Client: My target is retinol-binding protein 2: MTKDQNGTWEMESNENFEGYMKALDIDFATRKIAVRLTQTKIIVQDGDNFKTKTNSTFRNYDLDFTVGVEFDEHTKGLDGRNVKTLVTWEGNTLVCVQKGEKENRGWKQWVEGDKLYLELTCGDQVCRQVFKKK

My starting nanobody is: QVQLQESGGGLVQPGGSLRLSCAASGFTQPSGLESWVRQAPGEGREWVSDIIVLSGRTYYADSVKGRFTIARDNVKNTLYLLMDSLKSDDTAVYYCARYTWDEEKNRIVEYWGQGTQVTVSS

Folding the sequences together gives this model.
Amino acid sequence: MTKDQNGTWEMESNENFEGYMKALDIDFATRKIAVRLTQTKIIVQDGDNFKTKTNSTFRNYDLDFTVGVEFDEHTKGLDGRNVKTLVTWEGNTLVCVQKGEKENRGWKQWVEGDKLYLELTCGDQVCRQVFKKK
Amino acid sequence: QVQLQESGGGLVQPGGSLRLSCAASGFTQPSGLESWVRQAPGEGREWVSDIIVLSGRTYYADSVKGRFTIARDNVKNTLYLLMDSLKSDDTAVYYCARYTWDEEKNRIVEYWGQGTQVTVSS
């Protein structure tokens, strides 16, 4: 549909976030908090340059990237690992590979109408999140 | 010294009501999530209810929905559990818990009270 993901996006649903977090070896206490949090995603995009913020009532995570440019990512807002992260376009979908200790780790993010979809993967676990444009 | 102290437990007949309180002292940072958890004799801990402090959003275990209400007094920094229509299955030690984010350790820190006994018997 469109490569434009600009906006403020409010979480509507968060399917299997528990499974994804277990695959990342996130402890029980953190998982208990995280599954109950509603997240807001703020995306500022200029072409292939993205400045993103993921905010909740408990913690925030900023992630800035340029599509096609691999970078070092410290996932402080989640499992605290260091990964090599590359985001590319597949049509109008951002496809992210996070290379490190965990296999098959990454995410896909795309917009359809007033909804933003985020699919998080680690191993055999897939978390599906839906956000609505504010 | 951070401290959580529960109160309000006791002996009650089936169908009765109790209000549990959890007073917090010594905390320098606001909590993000506060919970009630119970433990019956010989069993593991069972989650009862959560409240997200800033938004006021609440969650309940299926076993207590419609009977229990979690609430918070922000001025007194006190967490409550209003328990109605009590059953013998609700007999347990009830603990309050507070969860905060420790930036230096990059992890959740859990604080627990010492518990208050609730006994529901005919």
């Amino acid at each position: 549909m469109t490569k434009d993901q600009n906006g403020t996006w409010e979480m509507e649903s968060n399917e299997n976030f528990e499974g994804y977090m277990k695959a990342l070896d996130i402890d029980f206490a953190t998982r208990k908090i995280a599954v109950r949090l509603t997240q807001t995603k703020i995306i500022v995009q200029d072409g292939d340059n993205f400045k993103t913020k993921t905010n909740s009532t408990f913690r925030n995570y900023d992630l800035d990237f340029t599509v096609g440019v691999e970078f070092d990512e410290h996932t402080k807002g989640l499992d605290g690992r260091n990964v090599k992260t590359l985001v590319t376009w597949e049509g109008n979908t951002l496809v992210c590979v996070q290379k490190g200790e965990k296999e098959n780790r990454g995410w896909k993010q795309w917009v359809e109408g007033d909804k933003l979809y985020l699919e998080l993967t680690c191993g055999d676990q897939v978390c599906r999140q839906v956000f609505k444009k504010k | 010294q951070v401290q959580l102290q529960e109160s309000g437990g006791g002996l009650v007949q089936p169908g009765g009501s109790l209000r549990l309180s959890c007073a917090a002292s010594g905390f320098t940072q606001p909590s993000g999530l506060e919970s009630w958890v119970r433990q019956a004799p010989g069993e593991g801990r069972e989650w009862v209810s959560d409240i997200i402090v800033l938004s006021g959003r609440t969650y309940y275990a299926d076993s207590v929905k419609g009977r229990f209400t979690i609430a918070r007094d922000n001025v007194k920094n006190t967490l409550y559990l209003l328990m109605d229509s009590l059953k013998s299955d609700d007999t347990a030690v009830y603990y309050c818990a507070r969860y905060t984010w420790d930036e230096e350790k990059n992890r959740i820190v859990e604080y627990w009270g010492q518990g208050t006994q609730v006994t529901v018997s005919s």

What is the site like?

Consultant: A helical stretch of the target presents hydrophobic Phe28, Ala29 and Ile33 beside polar Thr30 and positively charged Lys32 and Arg36. Its loops add Asp27, Leu37, Thr38, Phe58, Arg59 and Lys76. Numbering is sequential along each chain, with no antibody scheme. All structures and binding changes here are computed, and none is confirmed by measurement.

Client: Would swapping the start for the G32I, Y59W variant improve binding?

Consultant: Yes, a large predicted improvement. The start has no reliable placement on the target. Now Ile32 in the binder's CDR1 loop rests against target Ile33 and Phe58, and Trp59 in CDR2 lies against target Arg36. Added nonpolar surface plausibly helps, though this round cannot separate the edits. Both enter the baseline.

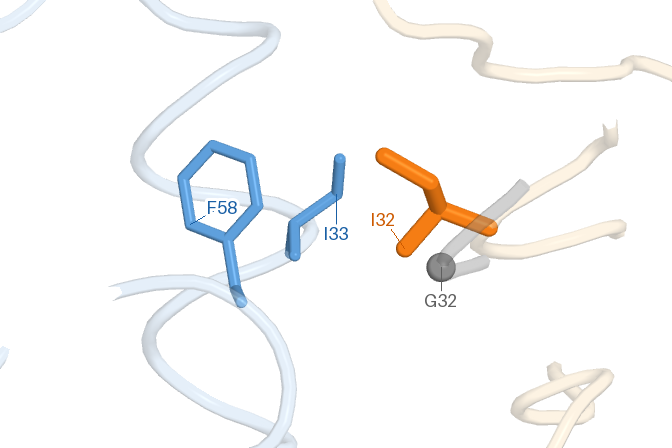
G32I beside target Ile33 and Phe58, with the old side chain gray, the new orange and target residues blue. Throughout, dashed lines are the polar contacts of just the one model drawn; only those that persist from model to model count as bonds in the text.

Client: Label I52L with W101Y as a gain, a loss or neutral.

Consultant: A predicted gain, and both are kept. Binder Leu52 meets target Arg36 and Leu37, as isoleucine does, and Tyr101 in CDR3 takes over tryptophan's contact with target Phe58. Binder Leu33 loses target Ile33. These contacts do not explain the gain.

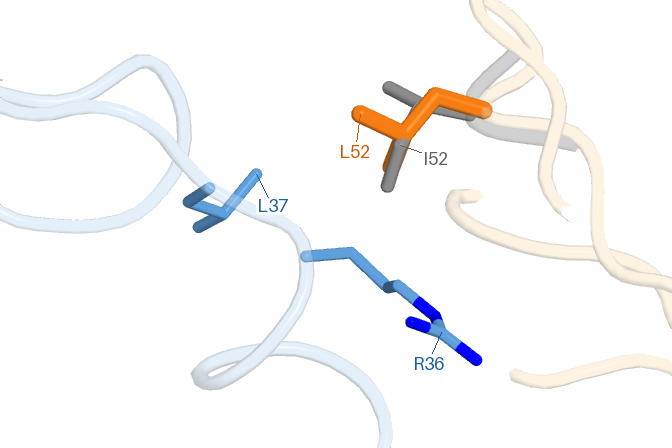
I52L beside target Arg36 and Leu37.

Client: Is I108G better, worse or the same as the baseline?

Consultant: Better, as modelled, so it carries forward. Isoleucine at this CDR3 position touches target Ala29, Thr30, Ile33 and Phe58, whereas glycine makes backbone hydrogen bonds to target Asp27 and Thr30. Binder Tyr101 gains a hydrogen bond to target Arg59, and binder Leu33 recovers target Ile33. Removing the side chain probably lets the loop settle closer.

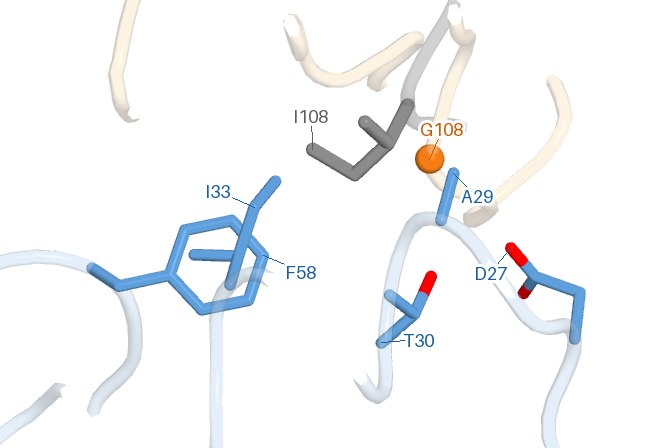
I108G with target Asp27, Ala29, Thr30, Ile33 and Phe58.

Client: Does N106E with V109T outperform the baseline?

Consultant: No, predicted performance is on par, so the baseline stays. Binder Asn106 only grazes target Arg59 and Lys76, while glutamate forms a salt bridge with that lysine and a hydrogen bond to the backbone of target Gly77. Competition from water may offset those bonds. Binder position 109 just brushes target Ala29 either way.

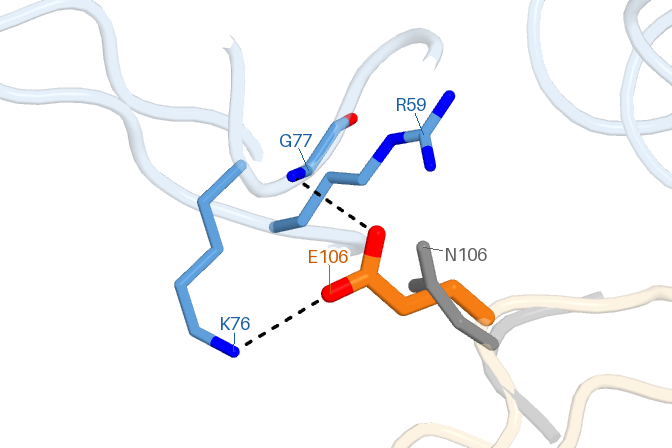
N106E with target Arg59, Lys76 and Gly77.

Client: What would you expect L33V with R57L to do to binding strength?

Consultant: Probably nothing, and neither is kept. Binder Leu33 reaches target Lys32, Ile33 and Arg36, but the shorter valine reaches only the arginine. In CDR2, Leu57 gives up a faint contact with target Thr38. Other shifts may balance out: binder Arg107, for example, gains a salt bridge to target Asp27 as binder Gly108 loses its hydrogen bond there.

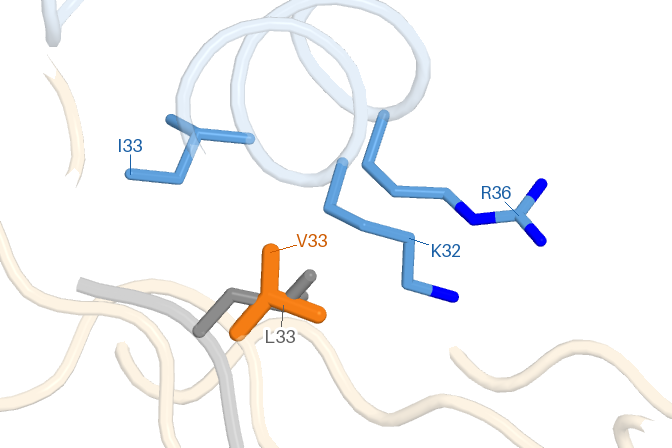
L33V with target Lys32, Ile33 and Arg36.

Client: Would switching to Y99N with N106S improve things?

Consultant: No, a predicted setback. Tyr99 in CDR3 spans target Phe28, Ala29, Lys32 and Ile33, and asparagine retains only the last. Target Lys32 also trades its salt bridge from binder Asp50 to binder Glu110. Binder Ser106 remains marginal, skimming target Asp27. Losing the ring is the likelier cause, though this round does not isolate it.

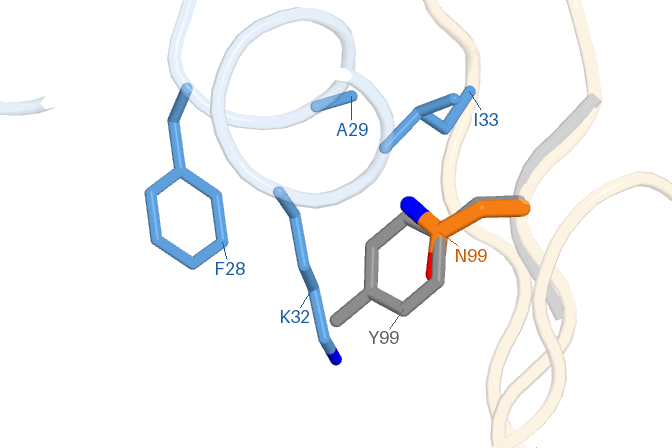
Y99N with target Phe28, Ala29, Lys32 and Ile33.

Client: Gain, loss or neutral for D50Q with Y99W?

Consultant: A large predicted loss, with no dependable binding pose. In the baseline, Asp50 in CDR2 forms salt bridges with target Lys32 and Arg36, which neutral glutamine cannot do. Tryptophan may also be too bulky for the place binder Tyr99 occupies. Either edit could be responsible.

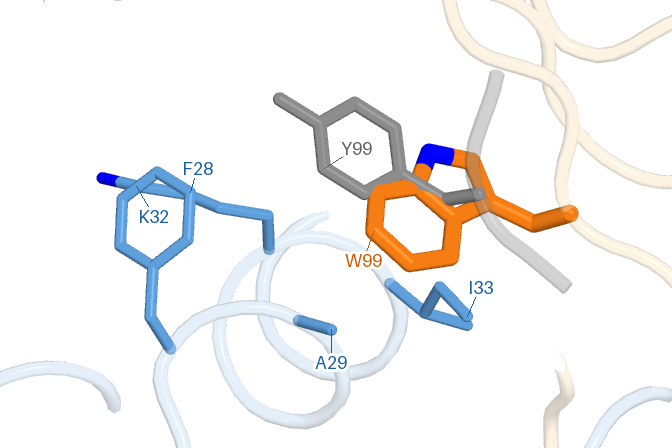
Y99W with target Phe28, Ala29, Lys32 and Ile33.

Client: Is I32F with N106F better, worse or the same?

Consultant: The same in the predictions, so the baseline holds. Binder Phe32 covers target Ile33 and Phe58 as isoleucine does, suggesting that this patch accepts either hydrophobic shape. Binder Phe106 makes only glancing contact with target Asp27 and Arg59.

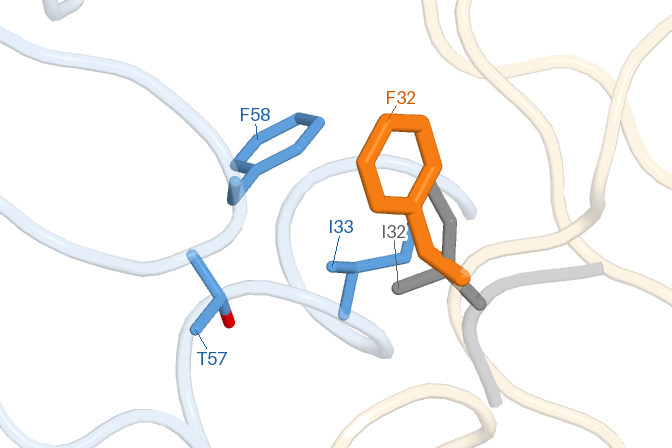
I32F with target Ile33, Thr57 and Phe58.

Client: Is it fair to say W59Y with G108A outperforms the baseline?

Consultant: No, it is predicted to underperform. Binder Tyr59 still lies against target Arg36, with a smaller ring. Binder Ala108 touches target Ala29, Thr30, Ile33 and Phe58 and keeps the backbone bond to Thr30, but loses the one to Asp27. The hydrogen bond from binder Tyr101 to target Arg59 goes too. Even a methyl group may displace the loop, though the smaller ring could share the blame.

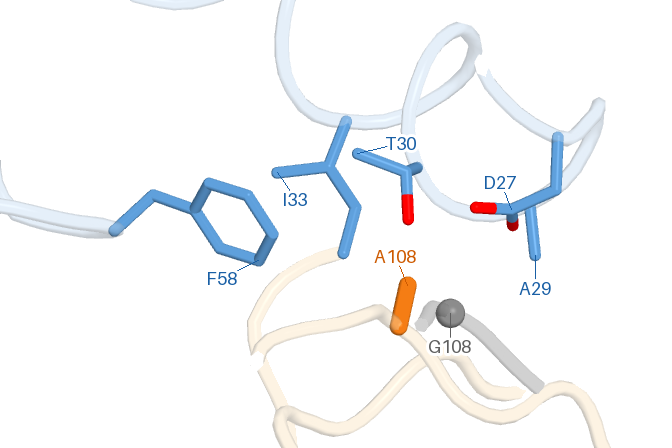
G108A with target Asp27, Ala29, Thr30, Ile33 and Phe58.

Client: What should Y99V with G108A do to binding?

Consultant: Probably weaken it greatly. Binder Val99 holds only target Ile33, and binder Ala108 again lacks the bond to target Asp27. Target Lys32 once more leaves binder Asp50 for Glu110. CDR3 appears to lose its fit to the helix at two points.

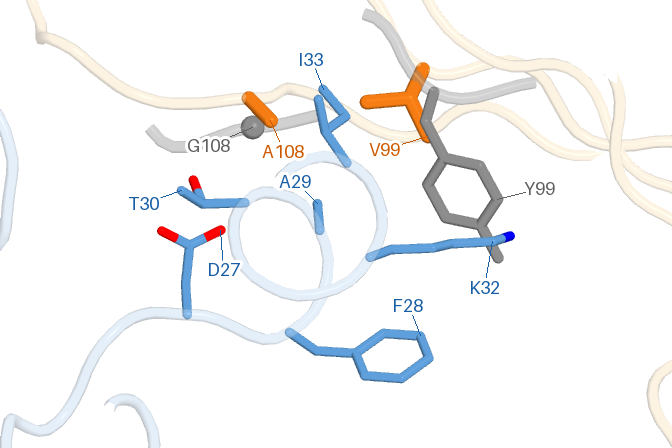
G108A and Y99V with target Asp27, Phe28, Ala29, Thr30, Lys32 and Ile33.

Client: Would Y101E with G108N be an improvement?

Consultant: No, a large computed setback, and the nanobody sits differently. Binder Tyr101 leans on target Phe58 and Arg59, but glutamate finds no lasting partner, despite a charge that might suit arginine. Binder Asn108 touches target Phe28 in place of glycine's backbone bonds. Either change could drive the shift.

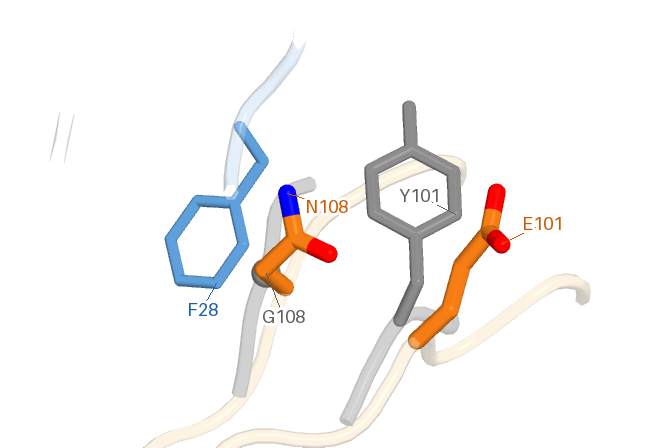
G108N and Y101E with target Phe28, the old binder laid onto the new pose.

Client: How would you label G108Q with E110Y?

Consultant: A large loss, as modelled. Binder Gln108 meets target Phe58 without glycine's hydrogen bonds, while binder Tyr101 loses that same phenylalanine and its bond to target Arg59. Glutamine may be crowding it out. Binder Tyr110 keeps glutamate's contact with target Phe28 and adds Ala29, but its own effect is unresolved.

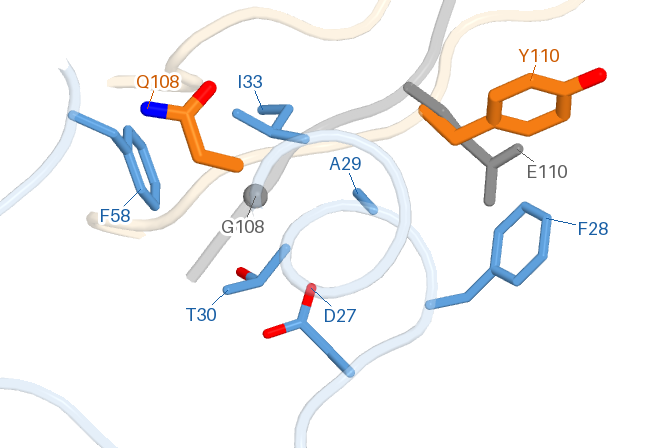
G108Q and E110Y with target Asp27, Phe28, Ala29, Thr30, Ile33 and Phe58.

Client: Better, worse or the same for R107W with E110D?

Consultant: The same, by prediction, so neither is adopted. Binder position 107 hardly reaches target Asp27 and Thr30 with either residue. The binder's shorter Asp110 only skims target Phe28 and Ala29, suggesting that glutamate's firmer contact is dispensable.

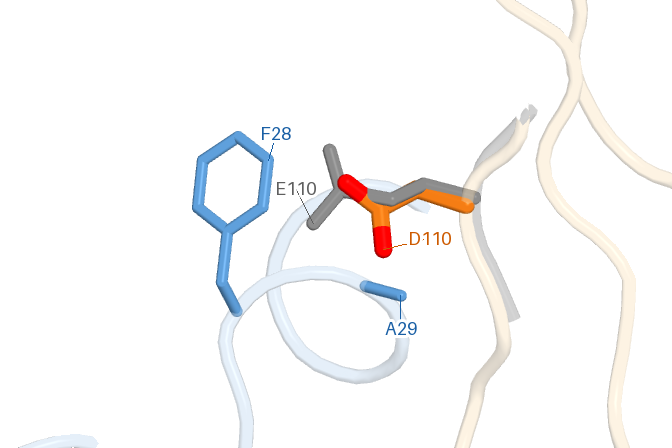
E110D with target Phe28 and Ala29.

Client: Does Y99V alone outperform the baseline?

Consultant: No, it underperforms in the model. Valine touches target Ala29 and Ile33 but misses Phe28 and Lys32, and binder Asp50 again loses its bridge to that lysine. Tyrosine therefore seems both to cover the helix and to support the neighbouring charge pair. The drop is smaller than with G108A included, implying that alanine adds its own cost.

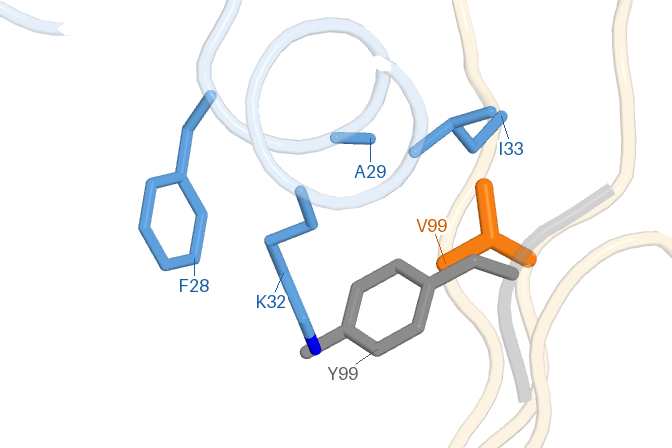
Y99V with target Phe28, Ala29, Lys32 and Ile33.

Client: What do you expect from W59E with E110V?

Consultant: Weaker predicted binding. Binder Glu59 touches target Arg36 without forming a salt bridge, so an opposite charge may be a poor substitute for a broad ring. Binder Val110 leaves target Phe28 and only grazes Ala29. Binder Asp50 also loses target Lys32, and binder Leu52 loses target Leu37. The cost cannot be assigned to one edit.

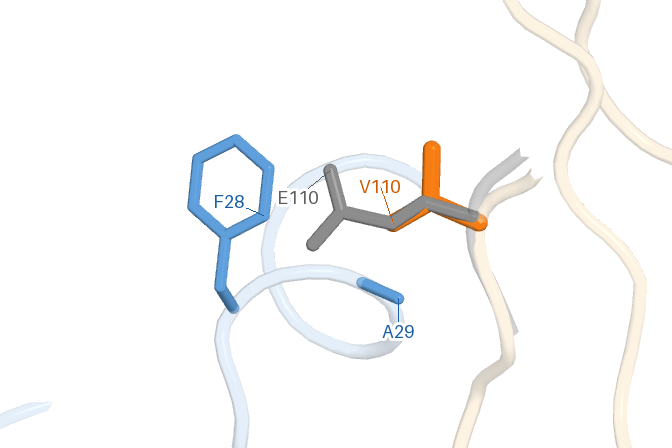
E110V with target Phe28 and Ala29.

Client: Would swapping in L52D with Y101M improve the design?

Consultant: No, a lateral change in predicted binding, so the baseline stands. Binder Asp52 keeps just a trace of contact with target Leu37, and binder Met101 holds target Phe58 but not Arg59. New contacts may compensate, including binder Ile32 with target Leu37 and binder Leu54 with target Thr57.

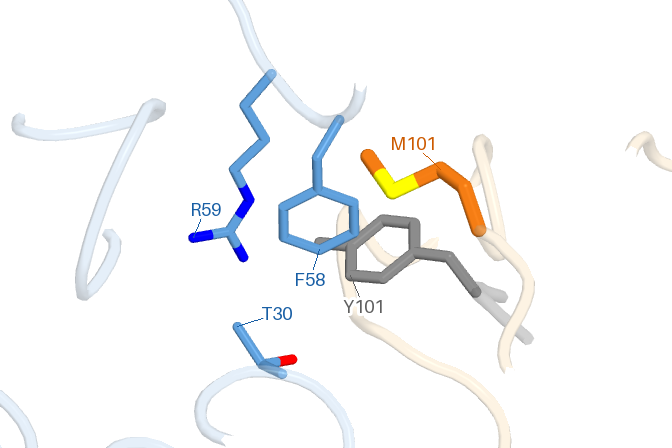
Y101M with target Thr30, Phe58 and Arg59.

Client: Is D50W a gain, a loss or neutral?

Consultant: A large predicted loss, leaving no trustworthy pose. This single edit removes the charge that pairs with target Lys32 and Arg36 and inserts a bulky ring. Lost attraction, crowding or both could explain it.

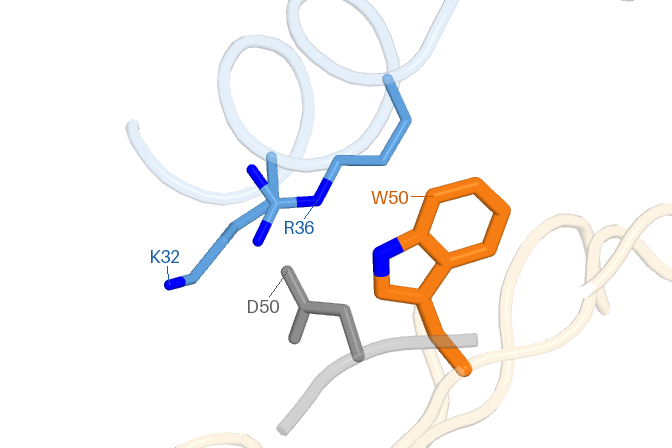
D50W with target Lys32 and Arg36.

Client: Which design comes out best overall?

Consultant: The baseline from the third round, carrying G32I, I52L, Y59W, W101Y and I108G. It has a confidently modelled interface and is predicted to bind far better than the start. Its sequence is: QVQLQESGGGLVQPGGSLRLSCAASGFTQPSILESWVRQAPGEGREWVSDILVLSGRTWYADSVKGRFTIARDNVKNTLYLLMDSLKSDDTAVYYCARYTYDEEKNRGVEYWGQGTQVTVSS

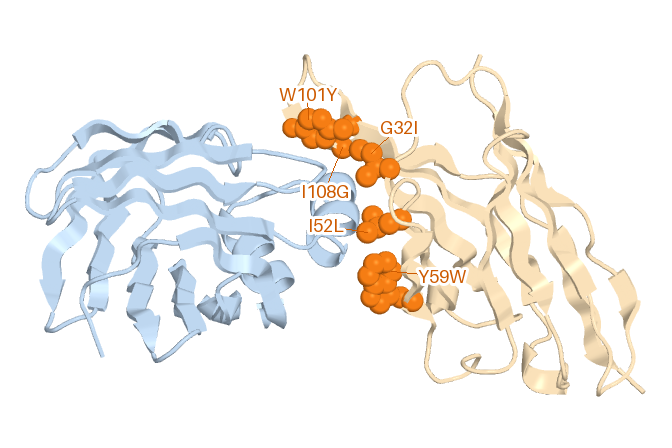
The whole final complex, with the target pale blue, the binder pale orange and side chains that differ from the start as orange spheres.

Client: So what does this target want from a binder?

Consultant: The predictions favor three binder features most clearly: a small acidic Asp50 paired with target Lys32 and Arg36, an aromatic Tyr99 across the helix, and Gly108 offering its backbone to target Asp27 and Thr30.

Around these, on evidence from paired edits, they favor isoleucine or phenylalanine at binder position 32 against target Ile33 and Phe58, tryptophan at 59 against target Arg36, and tyrosine or methionine at 101 against target Phe58. Binder positions 33, 52 and 110 tolerate some change, and peripheral 57, 106, 107 and 109 show no evident benefit from the edits tried.

They disfavor shrinking binder Tyr99, adding a side chain at 108, or replacing Asp50 with a bulky neutral residue. Variants with glutamate at 59 or 101 also fare poorly, so a nearby target arginine is not reason enough to trade a ring for a negative charge.